Scientist: What are we starting from?

Colleague: The target is an NfeD-like C-terminal domain-containing protein from Actinomycetes, possibly just one domain of it.

Scientist: Then here is the target sequence: MARDASAVGRVGELVHPTRGADGPGEVKVRIRGASEIYLAWSEEPLPAGTAVLVVESRGARTVDVVPWSSPLPD

And the starting antibody Fv: VH: QVQLVQSGAEVKKPGASVKVSCKASGYSFAYYFMHWVRQAPGQGLEWMGYILPRYGITKYNEKFKGKATMTSDTSASTAYMELSSLRSDDTAVYYCARVRPNNDFVMDYWGQGTTVTVSS VL: DIVMTQSPSTLSASVGDRVTITCKASQSIDLYLAWYQQKPGKAPKLLISDASTLRSGVPSRFSGSGSGTEFTLTISSLQPDDFATYFCQQTLILPTTFGQGTKLEIK

Computed backbone of the complex, before any changes:
Amino acid sequence: MARDASAVGRVGELVHPTRGADGPGEVKVRIRGASEIYLAWSEEPLPAGTAVLVVESRGARTVDVVPWSSPLPD
Amino acid sequence: QVQLVQSGAEVKKPGASVKVSCKASGYSFAYYFMHWVRQAPGQGLEWMGYILPRYGITKYNEKFKGKATMTSDTSASTAYMELSSLRSDDTAVYYCARVRPNNDFVMDYWGQGTTVTVSS
Amino acid sequence: DIVMTQSPSTLSASVGDRVTITCKASQSIDLYLAWYQQKPGKAPKLLISDASTLRSGVPSRFSGSGSGTEFTLTISSLQPDDFATYFCQQTLILPTTFGQGTKLEIK
Repeated sequence: MARDASAVGRVGELVHPTRGADGPGEVKVRIRGASEIYLAWSEEPLPAGTAVLVVESRGARTVDVVPWSSPLPD
Repeated sequence: QVQLVQSGAEVKKPGASVKVSCKASGYSFAYYFMHWVRQAPGQGLEWMGYILPRYGITKYNEKFKGKATMTSDTSASTAYMELSSLRSDDTAVYYCARVRPNNDFVMDYWGQGTTVTVSS
Repeated sequence: DIVMTQSPSTLSASVGDRVTITCKASQSIDLYLAWYQQKPGKAPKLLISDASTLRSGVPSRFSGSGSGTEFTLTISSLQPDDFATYFCQQTLILPTTFGQGTKLEIK
């Protein structure tokens, strides 16, 4: 439960699609060489393979995600 | 080059509010987290929260919920933090700091700080 | 919350000395630790991330080591520019927390 918060602010990749309000997908997040899988909710449906940013934890290995692209370098 | 320039020092009376600004340049403002950190006189650093400007998403340290409100204006590349119901123990230097996504809360660029003094 | 404890609180040293500052976490933070330098009246400056990764532009006399709960920052040959306050930060979980600081003073 408390370890779900360590995913917040991290980029992951969807391994199962999200269905918006109709259901979660699954996101794989790497934390120091280990991969963790969380149930992932997003506002809009997102396909598997989408890079996402974890923005909040709901507990019970469930997170909220938004679609993510790499920041532009400067 | 990456630069964060904060608004000037403020002197306020207890009960007032203050809004600190942090203008960013040299990078894609909307896609990086902006964190806020305070440092009371002679003290260490205390994390207050962040905003992700692209989505307007905020996260607050529980200690500052109801005290601090973080907002941003993407068109002005500026983050804001408002402190309400000021008390003397809100006297501190307030910093904005950039955090890259997937960089695990590491603050790679800092604003110069804004001193807020609350005195009667 | 993860409590970060630094030692010593104040360290007096001379130019050329090797100095070591210690940071202890109240629970394992793996390698999720950053070090910052702060000079009076200035914002903190990032030196090291991931316990040992030096930021570009930081002199090589700075090094970091450790994992889990105990970490060190080492300055191999102290220079005049290094007299400052140093903070560690755990970067694993929110709220991200800082050590209380170590003030490095000229002897």

Where do they meet?

Colleague: The target site includes Ala5 to Val11, Arg32, strand residues Leu53, Val55 and Glu56, and the tail from Val66 onward. Numbering is sequential along each chain. All structures and binding outcomes here are computed, with nothing measured.

Scientist: The starting design is our incumbent, the one to beat. How would you describe the impact of heavy-chain F33L/K59Y on binding?

Colleague: Phe33 rests against target Gly9 and Leu53, and Lys59 forms a salt bridge with target Glu56. The predicted impact is negative. No reliable pose emerges, so losing either the ring or the charge could be responsible.

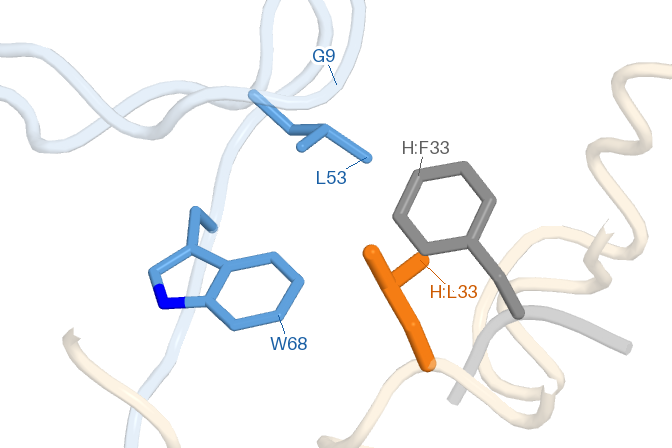
Heavy-chain F33L near target Gly9, Leu53 and Trp68, with the old side chain gray, the new one orange and target residues blue. The close-ups each come from a single predicted structure, whose polar contacts are dashed; a bond that most other predictions lack is treated as absent in the text.

Scientist: Is heavy-chain F105L predicted to give the better binder?

Colleague: Phe105 only grazes target Val8. No, this design is predicted worse. Its placement is uncertain, and that faint contact doesn't explain the loss.

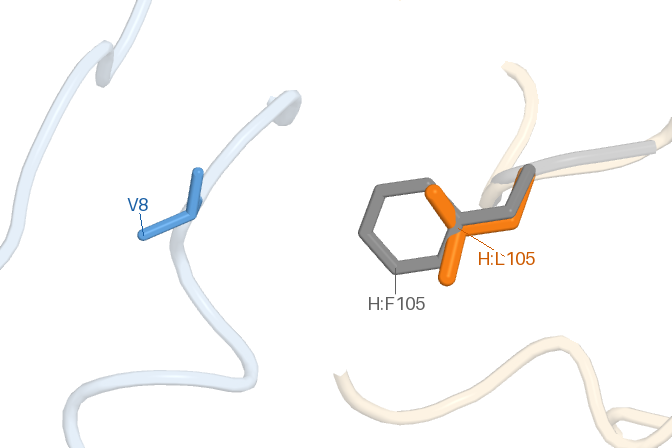
Heavy-chain F105L, laid onto the incumbent's pose, near target Val8.

Scientist: Would heavy-chain S28I/Y55R with light-chain D30Y/L94Y outcompete the incumbent?

Colleague: Tyr55 lies against target Val66 and hydrogen-bonds to the Pro67 backbone, while Asp30 pairs with target Arg32. Ser28 and Leu94 skim target Leu72 and Val8, respectively. No, it is expected to lose. There is no dependable pose, though removing Tyr55's contacts or Asp30's charge could matter.

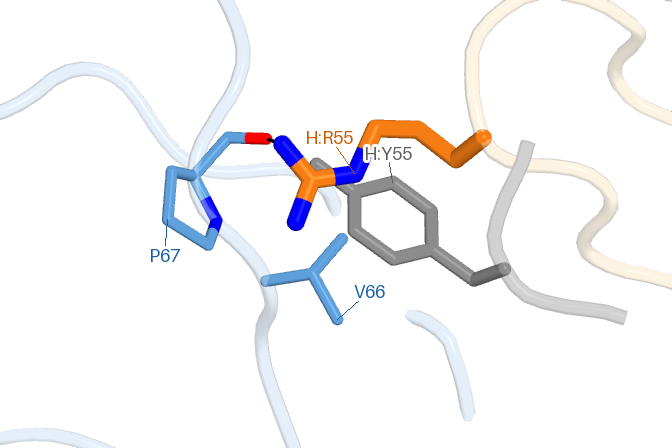
Heavy-chain Y55R near target Val66 and Pro67.

Scientist: Does heavy-chain L52E/Y55K/I57L with light-chain L31I help or hurt?

Colleague: In that order, the old residues touch target Trp68, Val66 and Pro67, Val55, and Arg32. It hurts, by prediction. The new contacts are unclear, but charged side chains may suit the hydrophobic patch around Trp68 poorly.

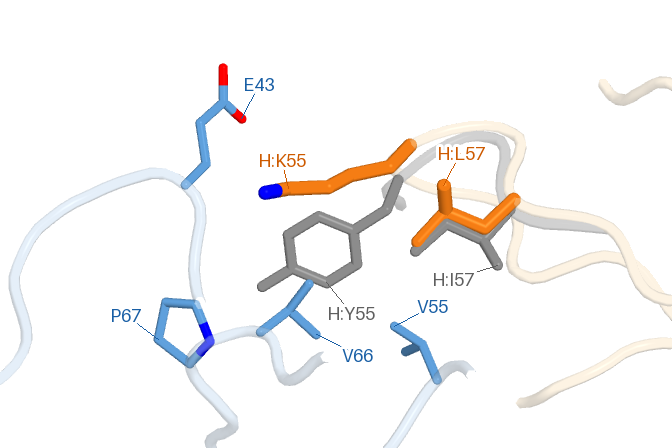
Heavy-chain Y55K/I57L, laid onto the incumbent's pose, near target Glu43, Val55, Val66 and Pro67.

Scientist: Give me a call on heavy-chain G26Y/S28N/F33M with light-chain Y32W: keep, cut, or indifferent?

Colleague: Gly26 has no steady partner, Ser28 brushes target Leu72, Phe33 covers target Gly9 and Leu53, and Tyr32 meets target Arg10, Ile31 and Arg32. Cut; predicted binding worsens. Reshaping two aromatic contacts may spoil the fit, but no trustworthy pose confirms that.

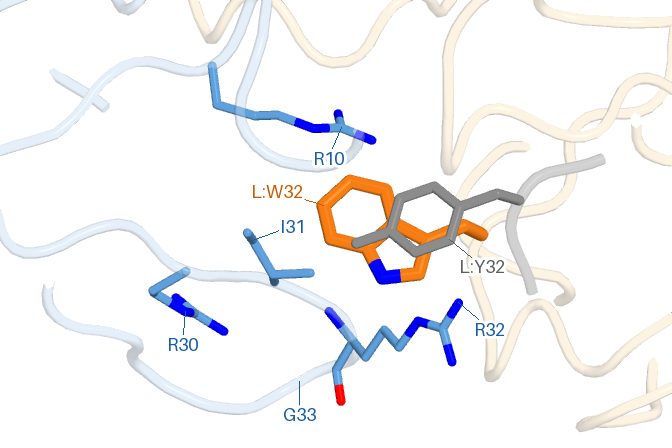
Light-chain Y32W near target Arg10, Ile31 and Arg32.

Scientist: What impact does light-chain L31W have?

Colleague: Leu31 leans on target Arg32. Negligible, the prediction says, so the incumbent stays. Tryptophan hardly reaches Arg32, and the pose shifts: heavy-chain Tyr55, for instance, trades target Val66 for Trp68. Gains and losses may cancel.

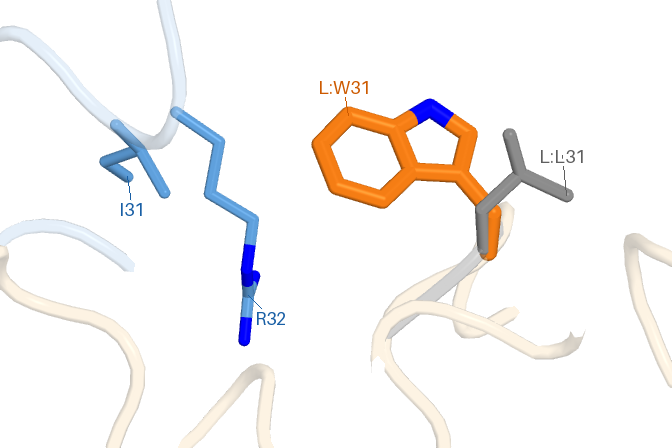
Light-chain L31W near target Ile31 and Arg32, with the old binder laid onto the new pose.

Scientist: Is heavy-chain N102M predicted to bind better?

Colleague: Asn102 makes a backbone-to-backbone hydrogen bond with target Gly9, and touches target Val11 while hydrogen-bonding to its backbone. No, predicted worse. The pose is unresolved, but methionine lacks the amide that probably suits this exposed strand.

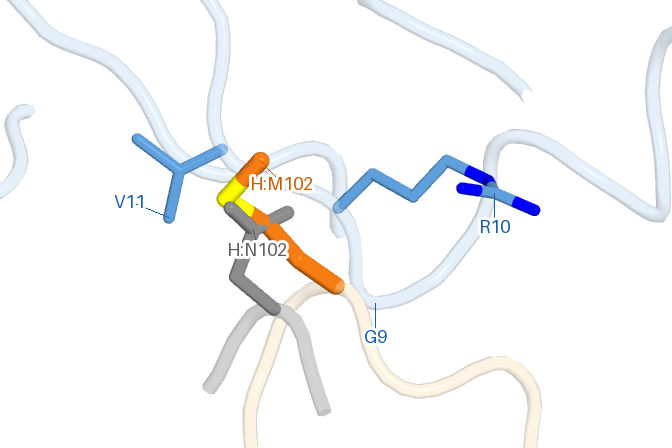
Heavy-chain N102M near target Gly9, Arg10 and Val11.

Scientist: Would light-chain L94R outcompete the incumbent?

Colleague: Leu94 makes only glancing contact with target Val8. Yes, it is predicted to win by a wide margin, and becomes the incumbent. Arg94 forms a salt bridge with target Glu56, and light-chain Asp50 gains one with target Arg32. A long, positive side chain probably reaches an acid that leucine cannot use.

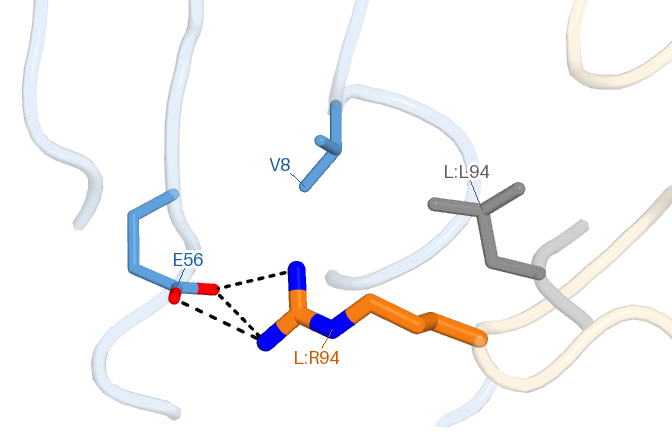
Light-chain L94R near target Val8 and Glu56.

Scientist: Does heavy-chain A30L/N103Q with light-chain Y32L/T53K help or hurt?

Colleague: Only Tyr32 has steady contacts, touching target Ser6 and Arg32 and hydrogen-bonding to the latter. It helps in the prediction, so all four replacements carry forward. Leu32 still meets Arg32, without the hydrogen bond, while Gln103 and Lys53 find no lasting partner. Leu30 grazes target Trp68, and heavy-chain Arg54 now rests on that ring. The added packing may help, but no single replacement can take credit.

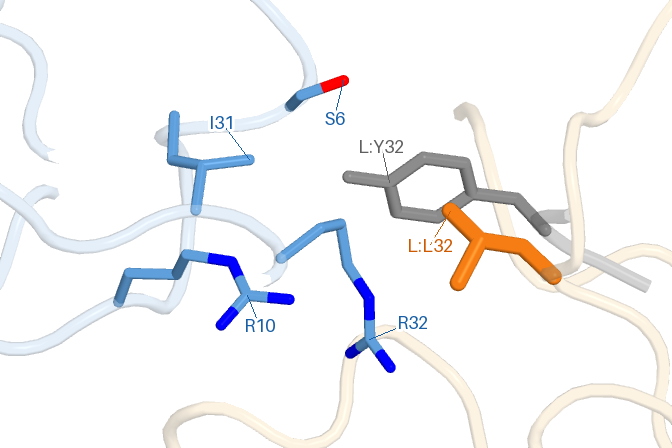
Light-chain Y32L near target Ser6, Arg10, Ile31 and Arg32.

Scientist: Keep, cut, or indifferent on heavy-chain Y27F/Y32S/F33M with light-chain D50S?

Colleague: Tyr27 and Asp50 have no steady contact in this incumbent, Tyr32 skims target Leu72, and Phe33 covers target Gly9. Cut; computed binding worsens. Met33 still covers Gly9, Ser32 brushes target Trp68, and heavy-chain Ile57 loses target Val55. Losing two rings may cost something, though other contacts appear and the cause is unclear.

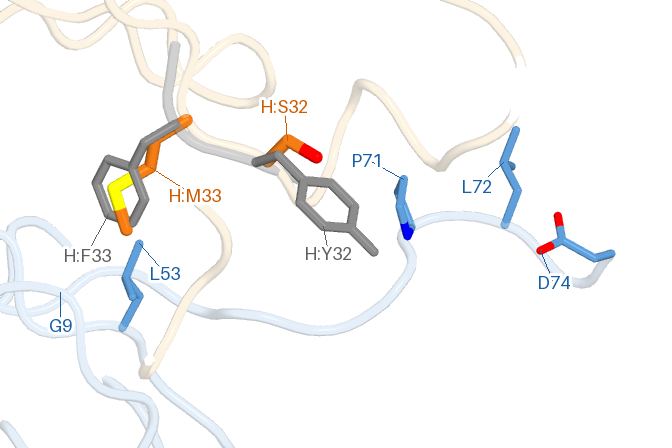
Heavy-chain Y32S/F33M near target Gly9, Leu53, Pro71 and Leu72.

Scientist: How would you describe the impact of heavy-chain S28G/F33Q/Y55W/I57V?

Colleague: Ser28 has no stable partner. Phe33 meets target Gly9, Tyr55 spans target Val66 to Trp68, and Ile57 touches target Val55. Strongly negative, by prediction. No convincing pose results; a polar residue at 33 or a bulkier ring at 55 might disrupt packing.

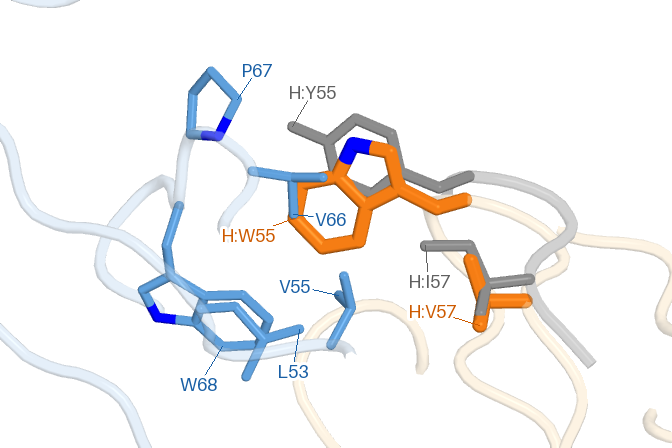
Heavy-chain Y55W/I57V near target Val55, Val66, Pro67 and Trp68.

Scientist: Is heavy-chain F105L with light-chain L32Y predicted to be the better binder?

Colleague: Phe105 currently holds no steady contact, and Leu32 touches target Arg32. Yes, predicted better, making this the incumbent. Leu105 settles on target Gly9, and Tyr32 reaches target Ser6 as well as Arg32. Target Arg10 gains a hydrogen bond to the heavy-chain Gln103 backbone, but loses one to Asn102 and its salt bridge with Asp104. Since F105L alone fares worse in the starting design, its value probably depends on its surroundings.

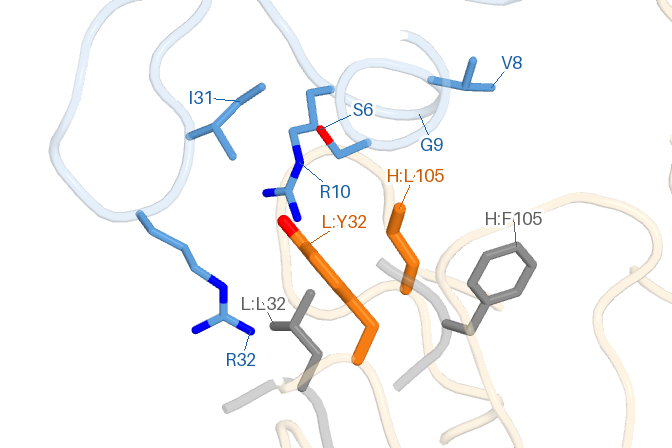
Light-chain L32Y and heavy-chain F105L near target Ser6, Gly9, Arg10 and Arg32.

Scientist: Would light-chain Y32L alone outcompete that?

Colleague: Tyr32 lies against target Ser6 and Arg32. Plausibly not; they are predicted to be evenly matched, so tyrosine stays. Leu32 retains Arg32, while light-chain Ile93 picks up target Ala5 and Ser6, perhaps compensating. This suggests F105L supplies most of the preceding gain.

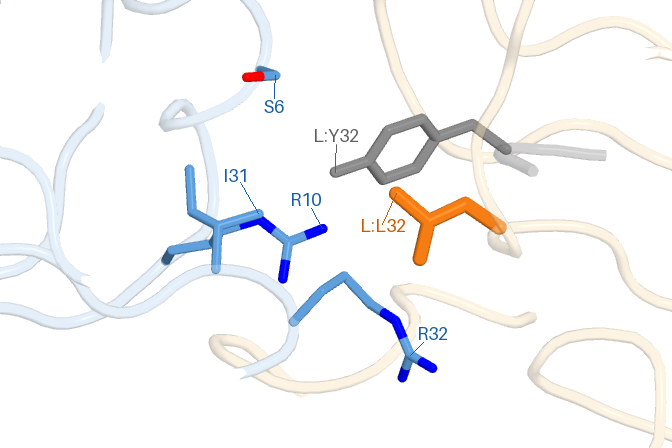
Light-chain Y32L beside target Ser6, Arg10, Ile31 and Arg32.

Scientist: Does heavy-chain S28I/I57A with light-chain D30M/Y32F help or hurt?

Colleague: Ser28 skims target Pro71 and Leu72, and Ile57 skims target Val55 and Val66. Asp30 has no steady partner now, and Tyr32 meets target Ser6 and Arg32. It is predicted to hurt badly. The design cannot be placed reliably, and the old contacts don't explain so large a drop.

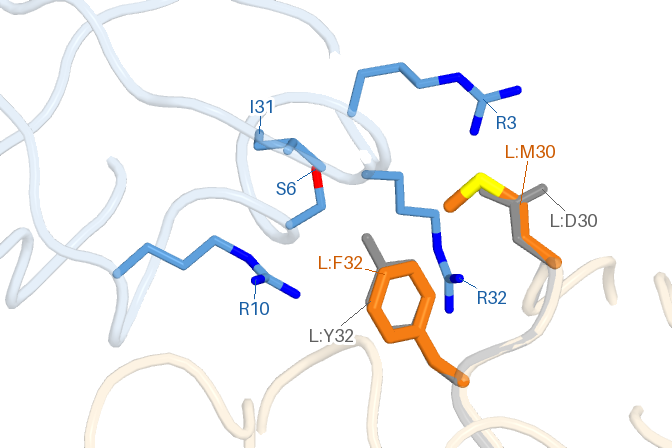
Light-chain D30M/Y32F, laid onto the incumbent's pose, near target Arg3, Ser6 and Arg32.

Scientist: Your call on heavy-chain N102D/Q103G with light-chain I93S/R94L?

Colleague: Asn102 engages target Gly9 to Val11, and Gln103's backbone bonds to target Arg10. Ile93 brushes target Ala2 and Ala5, while Arg94 pairs with target Glu56. Cut; predicted binding worsens sharply. The pose shifts: Asp102 keeps the Gly9 bond but loses the one to Val11, Gly103 has no steady contact, and Ser93 and Leu94 touch target Ser6 and Val8, respectively. Losing Arg94's salt bridge probably contributes, though it is not isolated here.

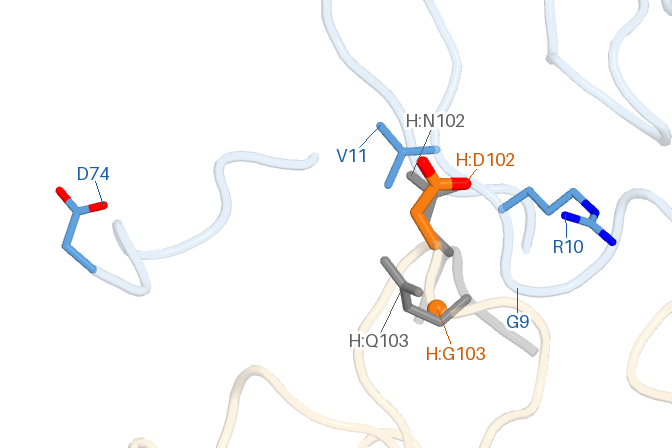
Heavy-chain N102D/Q103G near target Gly9, Arg10, Val11 and Asp74.

Scientist: Which design comes out best?

Colleague: The one with heavy-chain A30L/N103Q/F105L and light-chain T53K/L94R, predicted to bind far better than the start, with a confidently modelled interface: VH: QVQLVQSGAEVKKPGASVKVSCKASGYSFLYYFMHWVRQAPGQGLEWMGYILPRYGITKYNEKFKGKATMTSDTSASTAYMELSSLRSDDTAVYYCARVRPNQDLVMDYWGQGTTVTVSS VL: DIVMTQSPSTLSASVGDRVTITCKASQSIDLYLAWYQQKPGKAPKLLISDASKLRSGVPSRFSGSGSGTEFTLTISSLQPDDFATYFCQQTLIRPTTFGQGTKLEIK

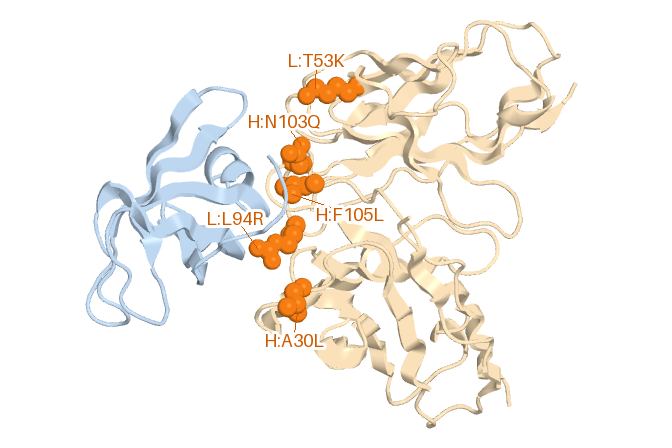
The final complex, target pale blue and binder pale orange, with side chains that differ from the start as orange spheres.

Scientist: So what does this target want from a binder?

Colleague: The predictions favor positive charge beside target Glu56, most clearly light-chain Arg94, alongside heavy-chain Lys59. They favor a hydrogen-bonding amide, heavy-chain Asn102, along target Gly9 to Val11. Heavy-chain Phe33 and, in this background, Leu105 give hydrophobic cover to Gly9, while heavy-chain Tyr31, Leu52, Arg54 and Tyr55 surround target Trp68. Against target Arg32, light-chain position 32 accepts tyrosine or leucine.

They disfavor giving up Asn102 or the charges facing Glu56. Every design replacing heavy-chain Phe33, Tyr55 or Ile57 also loses, though always with other replacements, so those warnings are less certain.